The binder covered a patch of molybdenum cofactor biosynthesis protein B made up of an exposed β-strand, the loops near it and the face of an arginine-rich helix. All structures and binding effects here were computed, and none was measured.

Target sequence: MRDHRKASAGGQATFAVITSSDSRTERTDESGRVATALLEGAGHRSLGRLLVPNSEGKLRAAIRGGWRRGADLVVVTGGTGAGPRDVSVQAARACADREMEGFGELFRLLSWREIGSAAMLSRAFLGLRSGRAVCVTPGSPKAVSLALRRLIVPELLHLLAQARGPR

Starting binder, a 71-residue minibinder: DEVFFIYFYTDKNVFEIEVVADDDGTATVTATVNGKTSTATFTYNDDDDDDDDDYEEAFDYIWDLVEAIDQ

A model of the two together, with the target as the first chain:
């Protein structure tokens, strides 16, 4: 693994993690812990990790609240299936005014290599508003690791710099 | 009326947050951390397209409380 020195030398982002679930607890939220560990390991600072019910309105409020408290990135794990309570992508899309469609495309391409056609059932989203980002991944630790290690971590600081222009 | 819970984990504390959303358009937020509770009441918009839409003031309080205590 290429070390994290480059990301740390290039700056630091602040982030929060939201797990969308009606049933998980701190002990069972392995995906939220993996997300936190990956972003901290890349040199970024956590505002904390929340467990929020599968509700579009509650998720929108949690995302926006994190942005207002200085999160450059909010990661939402879970709530990405085909069921009626899988509303995380809808919530994130409602917060964002721009989508980075390549994130979902590459996530599903990478996911295809692991799970084949089931990848089409895996929704993932990366959106922006006012120079801040929201990222939605499926709720398994493997999906979180795929999205964050392979896509978000390598490109996060460049994404934020582009979204904001010159600092 | 709806009752739901939010759990907020930082490297210093665990916040257990109960939200009671009343039919009259108010949400009462009770946060417990280190055996102490804090309560505040906010409006939310329950007559719009979606009753879940507008918890922004409640979540802003939650975020403010966590920041204040975790300093």

The binder's first strand paired with the target's strand at Arg49 and Leu51. Its helix laid Phe59 and Trp63 across the target's helix and strand, while its acidic residues met target Lys58, Arg60, Arg64, Arg68 and Arg69. Every replacement below was made in the binder and compared with the baseline, the best design up to that point.

Trial 1 was D52Q/W63Q. Binder Asp52 had only grazed the target, whereas Trp63 covered target Ala16, Leu47, Leu50, Gly65, Gly66 and Arg69. Predicted binding was far weaker. Gln52 brushed target Arg60, and Gln63 kept only Gly65 and Arg69. Glycines leave room for a ring to lie close against a helix, and a polar side chain probably filled that space poorly.

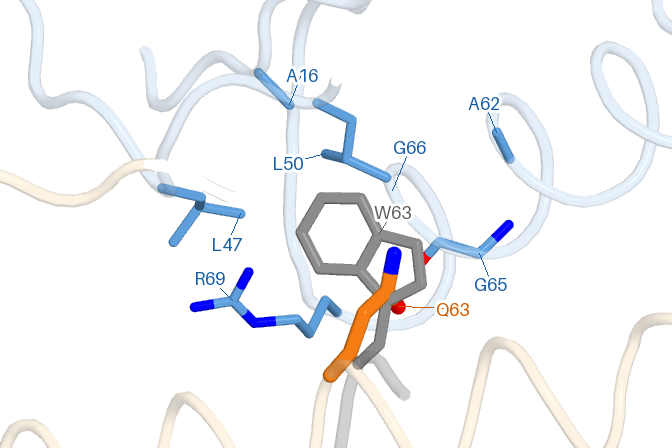
W63Q beside target Leu50, Gly65, Gly66 and Arg69, with the old side chain in gray, the new one in orange and the target's residues in blue. Dashes in these pictures mark polar contacts in a single prediction; only those that persist from model to model count as bonds in the text.

In trial 2, E56D/W63F, the same tryptophan changed along with Glu56, which had touched target Ala61 and formed salt bridges with Arg64 and Arg68. This design was predicted to bind more tightly and became the baseline. Asp56 kept both bridges and rested against Arg68, while Phe63 held target Leu50, Gly65, Gly66 and Arg69. The smaller ring apparently sufficed, though neither replacement was tested alone.

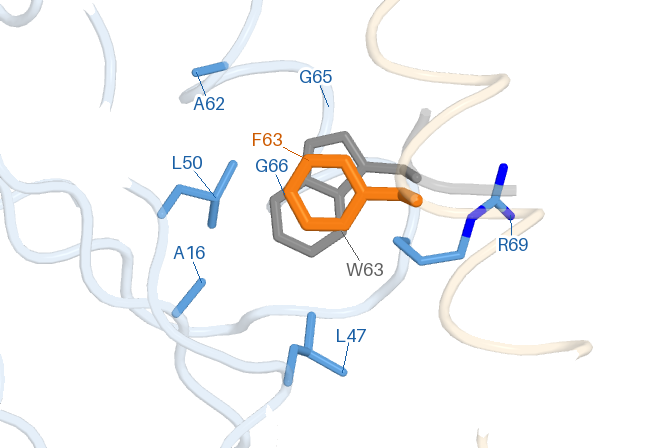
W63F with target Leu50, Gly65, Gly66 and Arg69.

Trial 3 combined F8I/Y55R. Binder Phe8 had lain over target Leu47, Gly48 and Leu50, and Tyr55 against Lys58. The pair was predicted to bind much more weakly. Ile8 reached only Leu50, and Arg55 sat on target Gly57, close to Arg60. Charge repulsion may have contributed, despite new salt bridges from binder Asp52.

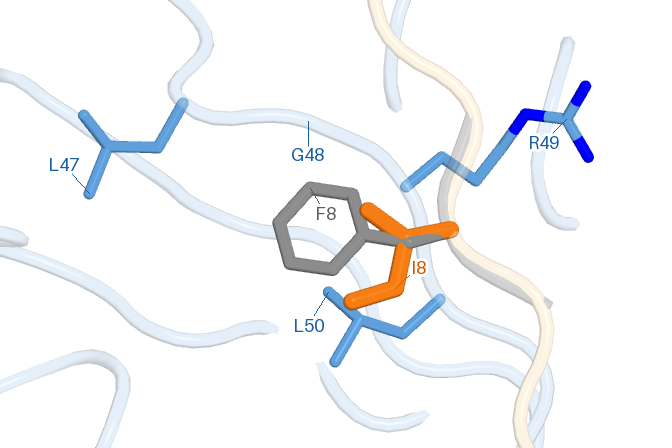
F8I with target Leu47, Gly48 and Leu50.

Trial 4, F59I/F63I, replaced both phenylalanines of the binder's helix. Phe59 had contacted target Val52, Ala61 and Ala62, and Phe63 the patch around Gly65. Computed binding weakened sharply. Ile59 retained only Ala61, and Ile63 lost Leu50 and Gly66, suggesting that the shorter, branched side chains could not cover the same surface.

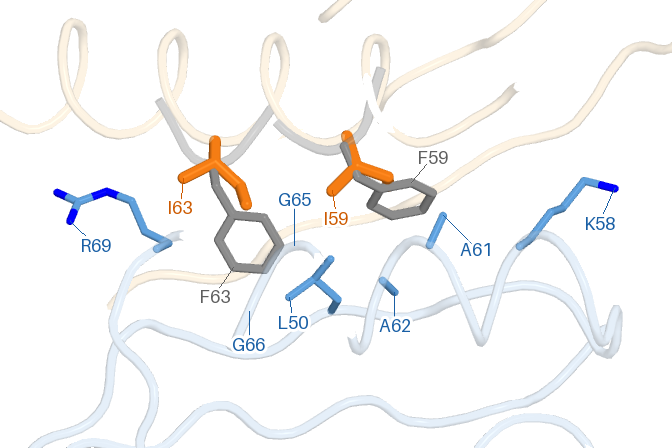
F59I/F63I with target Leu50, Ala61, Ala62, Gly65 and Gly66.

Trial 5 tried D53N/F59M, where Asp53 had bridged to target Arg64 and Phe59 had met Val52 and the two alanines. The design was predicted to bind about as tightly as the baseline. Asn53 lost the bridge, but Met59 still touched both alanines, so a ring seemed dispensable at position 59.

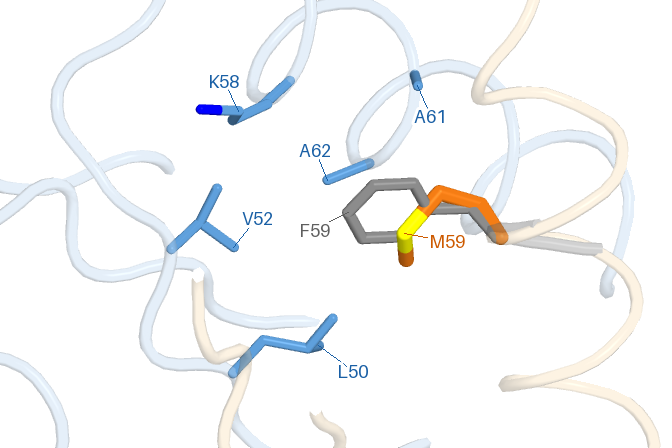
F59M with target Val52, Ala61 and Ala62.

Trial 6 was F4D/F8I. Binder Phe4 had rested on target Pro53 and Lys58, and Phe8 on Leu47, Gly48 and Leu50. Predicted binding hardly moved. Asp4 kept both contacts and took over the Lys58 salt bridge from binder Glu2, while Ile8 again touched only Leu50. Unless Asp4 was masking a cost, this pointed to Y55R as the main problem in trial 3.

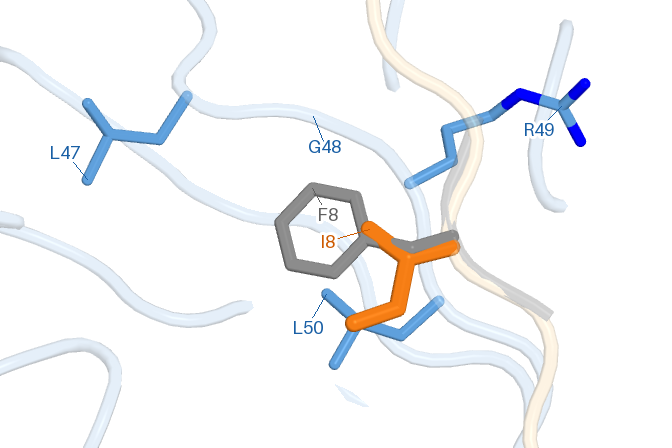
F8I beside target Leu47, Gly48, Arg49 and Leu50.

In trial 7, F8G/D53H removed that same Phe8 ring and the Asp53 that paired with target Arg64. The result was predicted to bind more weakly. Both new residues made only glancing contact, and binder Tyr9 traded its hydrogen bond to target Glu26 for one to Asp29. Since Asn53 had been tolerated, the missing side chain at position 8 was the likelier cause.

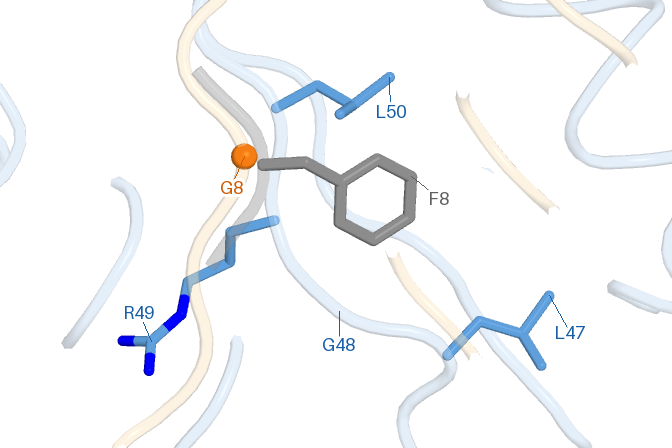
F8G with target Leu47, Gly48 and Leu50.

Trial 8 paired Y9F/Y55R. Binder Tyr9 had touched target Glu26, Arg49 and Leu51 and hydrogen-bonded to the Glu26 backbone, while Tyr55 leaned on Lys58. Weaker binding was predicted. Phe9 lost only that hydrogen bond. Arg55 gained contact with target Gly57 and Ala61 but put its charge beside Lys58, again suggesting repulsion.

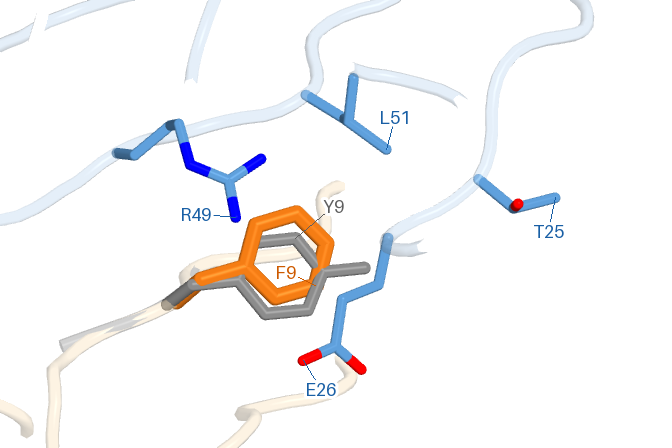
Y9F with target Glu26, Arg49 and Leu51.

Trial 9, D64L/E67K, changed two acids facing target Arg69: Asp64 had formed a salt bridge with it, and Glu67 had lain alongside it. The prediction was essentially unchanged. Both Leu64 and Lys67 touched the arginine, and the contacts did not explain why the lost bridge and nearby like charge were tolerated.

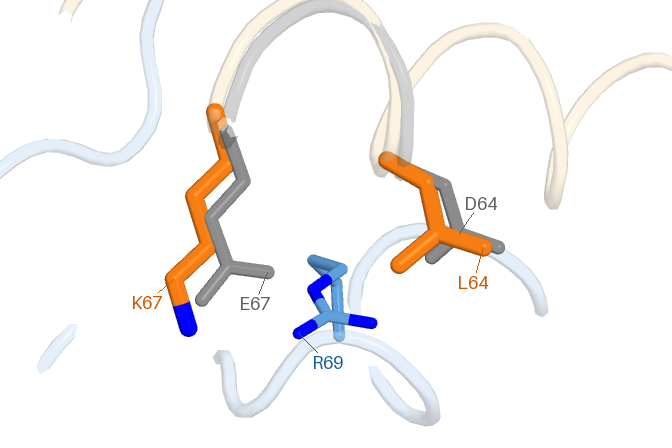
D64L/E67K with target Arg69.

Trial 10 was Y9F/D52Y. Binder Tyr9 had its hydrogen bond to target Glu26, and Asp52 a backbone hydrogen bond with Arg60. This design was expected to bind about as well as the baseline. Tyr52 lay against Arg60, and Phe9 behaved as before. The hydroxyl at position 9 thus looked unnecessary, casting more suspicion on Arg55 in trial 8.

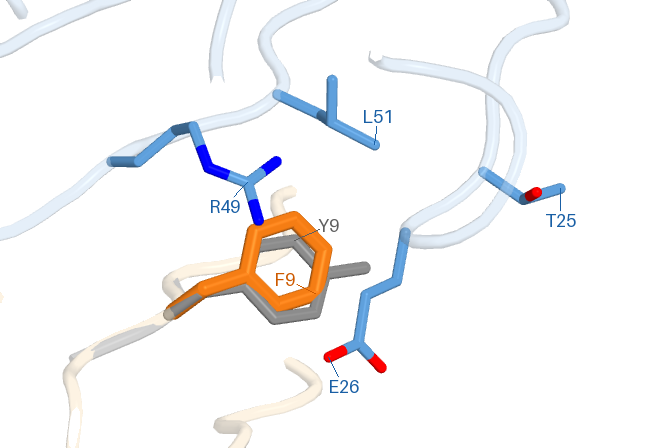
Y9F beside target Thr25, Glu26, Arg49 and Leu51.

Trial 11, F59W/F63Y, enlarged the rings that had covered target Val52, Ala61 and Ala62, and Leu50, Gly65, Gly66 and Arg69, respectively. The pair was predicted to bind more weakly. Trp59 additionally reached Leu50, while Tyr63 lost it and met Leu47. The two larger rings may have competed for space, but the contacts gave no clear explanation.

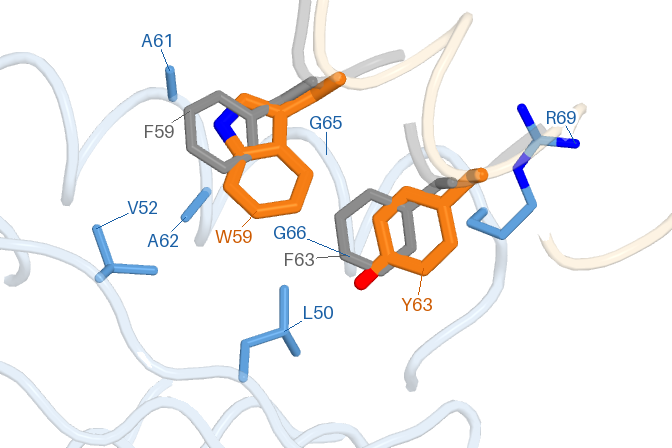
F59W/F63Y with target Leu50, Val52, Ala62 and Gly65.

Trial 12 introduced Y9I/A27G. Binder Tyr9 had spanned target Glu26, Arg49 and Leu51, and Ala27 had no steady contact. Predicted binding was tighter, and this design became the baseline. Ile9 gave up Leu51 and the Glu26 hydrogen bond but kept its backbone pairing with Arg49. Binder Tyr7 now reached target Thr25, and binder Val14 reached Glu26. Isoleucine suits strands and may have let the target's loop settle closer, although Gly27, still away from the target, could have acted indirectly.

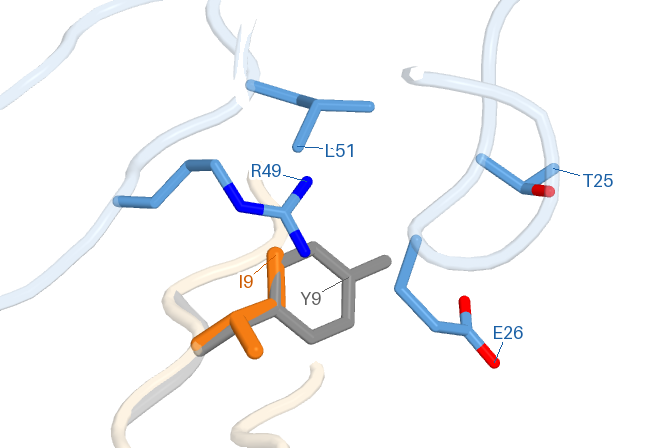
Y9I with target Thr25, Glu26, Arg49 and Leu51.

Trial 13, F4H/Y55L, replaced two rings flanking target Lys58, of which Phe4 had also touched Pro53. The design was predicted to bind more weakly. His4 hydrogen-bonded to Lys58 but left Pro53, and Leu55 stayed on the lysine. Binder Glu2 lost its salt bridge, and Phe59 and Phe63 lost target Val52 and Leu50, respectively, so the interface may have loosened more widely.

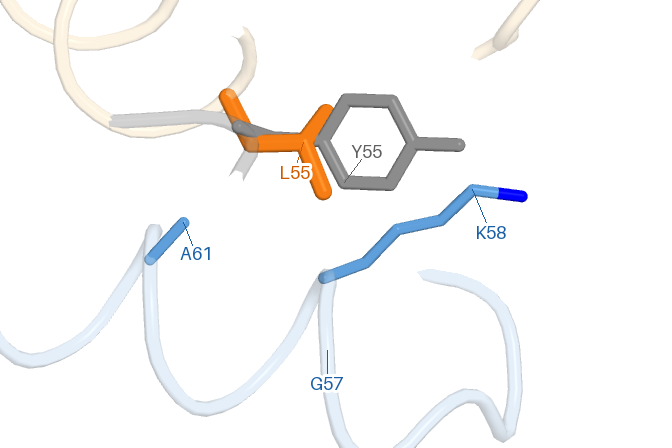
Y55L with target Gly57, Lys58 and Ala61.

In trial 14, F8W/E67P, binder Phe8 had covered target Gly48 and Leu50, and Glu67 had bridged to Arg69. A large loss of binding was predicted. Trp8 kept the same partners, while Pro67 touched Arg69 without a bridge. Lysine had been tolerated at position 67, so helix distortion by proline or crowding by tryptophan seemed likelier than the lost charge.

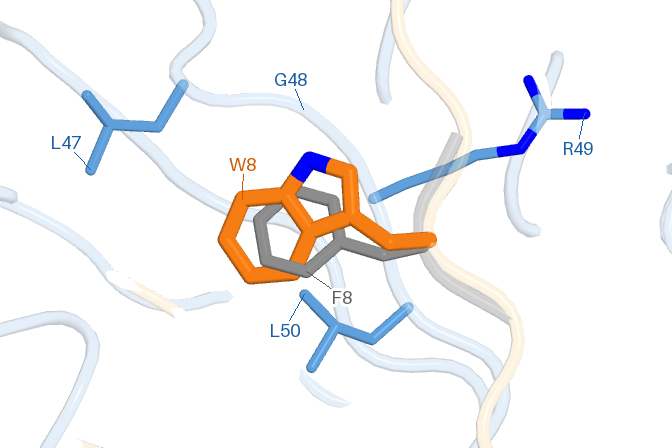
F8W with target Gly48 and Leu50.

Trial 15 was Y7N/E67D. Binder Tyr7 had touched target Thr25 and Leu51, and Glu67 had paired with Arg69. Modelled binding stayed about level. Asn7 lost Thr25 but kept its side-chain contact and backbone hydrogen bond with Leu51, and Asp67 preserved the bridge, probably leaving the useful contacts intact.

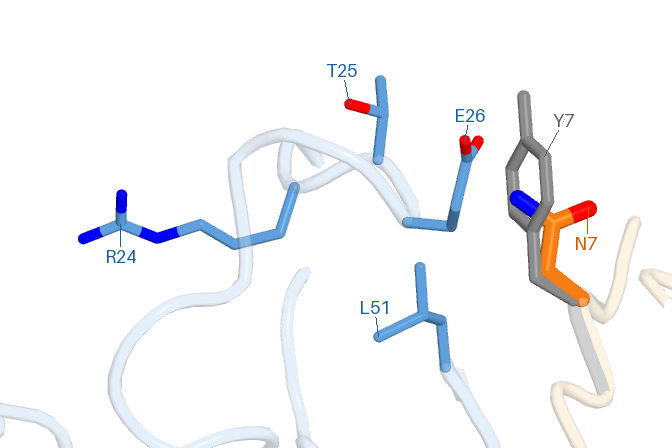
Y7N with target Thr25 and Leu51.

Trial 16 combined Y7M/F59I, with Tyr7 starting on target Thr25 and Leu51, and Phe59 on Leu50, Val52, Ala61 and Ala62. No real change in binding was predicted. Met7 added target Glu26, while Ile59 held only the alanines. Barring compensation by Met7, this suggested that the loss in trial 4 owed more to F63I, or to losing both rings together.

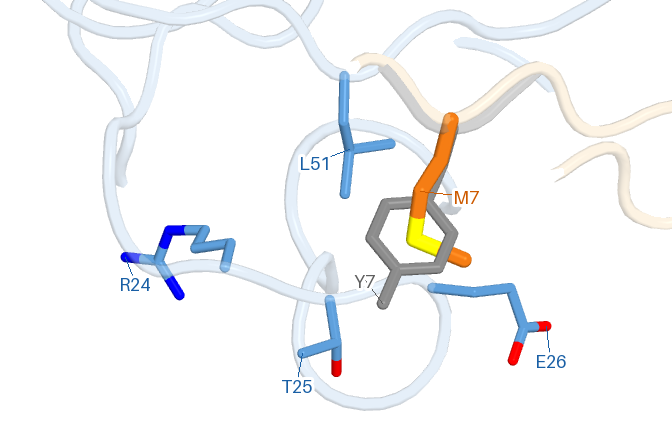
Y7M with target Thr25, Glu26 and Leu51.

Trial 17, V3I/I6V, involved binder Val3, which had no lasting contact, and Ile6, which skimmed target Leu51, Val52 and Pro53. The design was predicted to bind much like the baseline. Ile3 stayed clear and Val6 made only slight contact, as might be expected of conservative replacements at the margin.

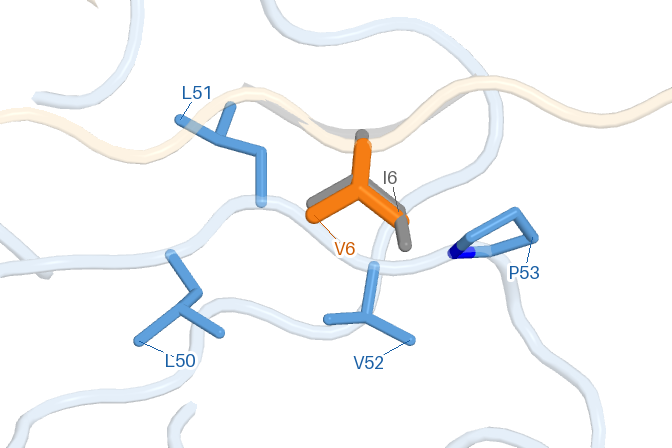
I6V with target Leu50, Leu51, Val52 and Pro53.

Trial 18 was F4M/Y7G. Binder Phe4 had lain against target Pro53 and Lys58, and Tyr7 against Thr25 and Leu51. Computed binding was weaker. Met4 kept only Lys58, and Gly7 only the backbone bond to Leu51. Either the lost packing or a more flexible strand could have been responsible.

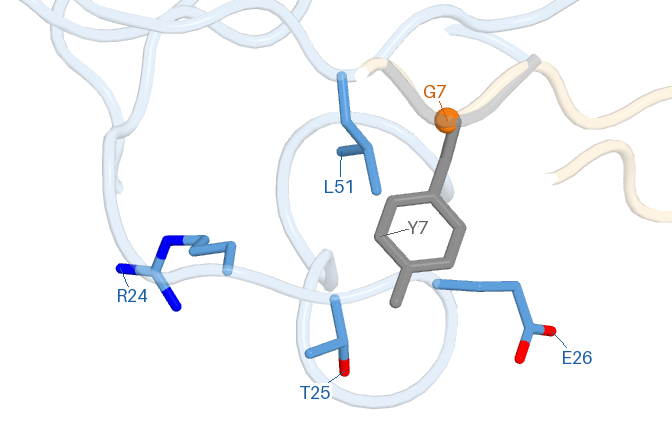
Y7G with target Thr25 and Leu51.

The best design overall came from trial 12 and carried Y9I/A27G/E56D/W63F. It was predicted to bind far more tightly than the starting binder, with a confidently modelled interface.

Final binder: DEVFFIYFITDKNVFEIEVVADDDGTGTVTATVNGKTSTATFTYNDDDDDDDDDYDEAFDYIFDLVEAIDQ

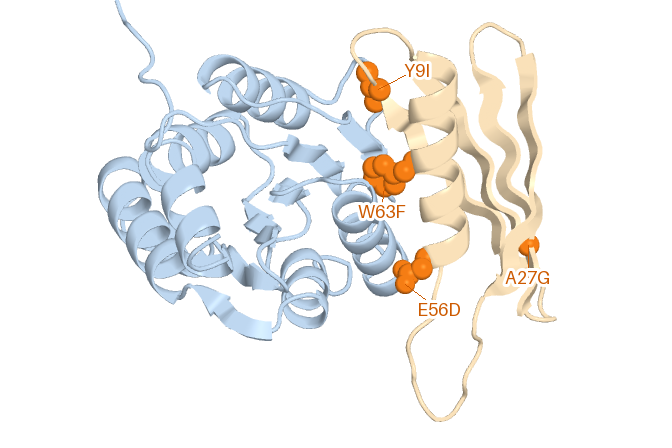
The final complex, with the target in pale blue, the binder in pale orange and the side chains that differ from the start as orange spheres.

Taken together, the predictions favored a binder strand paired through positions 7 and 9 with target Leu51 and Arg49, with isoleucine at 9 and a phenylalanine at 63 lying over target Leu50, Gly65 and Gly66. Binder positions 8 and 59 suited medium-sized hydrophobic side chains: phenylalanine, with isoleucine tolerated at either and methionine at 59. At position 4, the favored residues, phenylalanine and aspartate, touched both target Pro53 and Lys58. The best design also kept Tyr55 against Lys58 and set Asp56 and Asp60 against the target's arginines, while charge at binder positions 53, 64 and 67 appeared to matter less. Because replacements came in pairs, these assignments remained inferences. The predictions argued against arginine at 55, glycine at 7 or 8, glutamine or isoleucine at 63, enlarging the rings at 59 and 63 together, and combining tryptophan at 8 with proline at 67.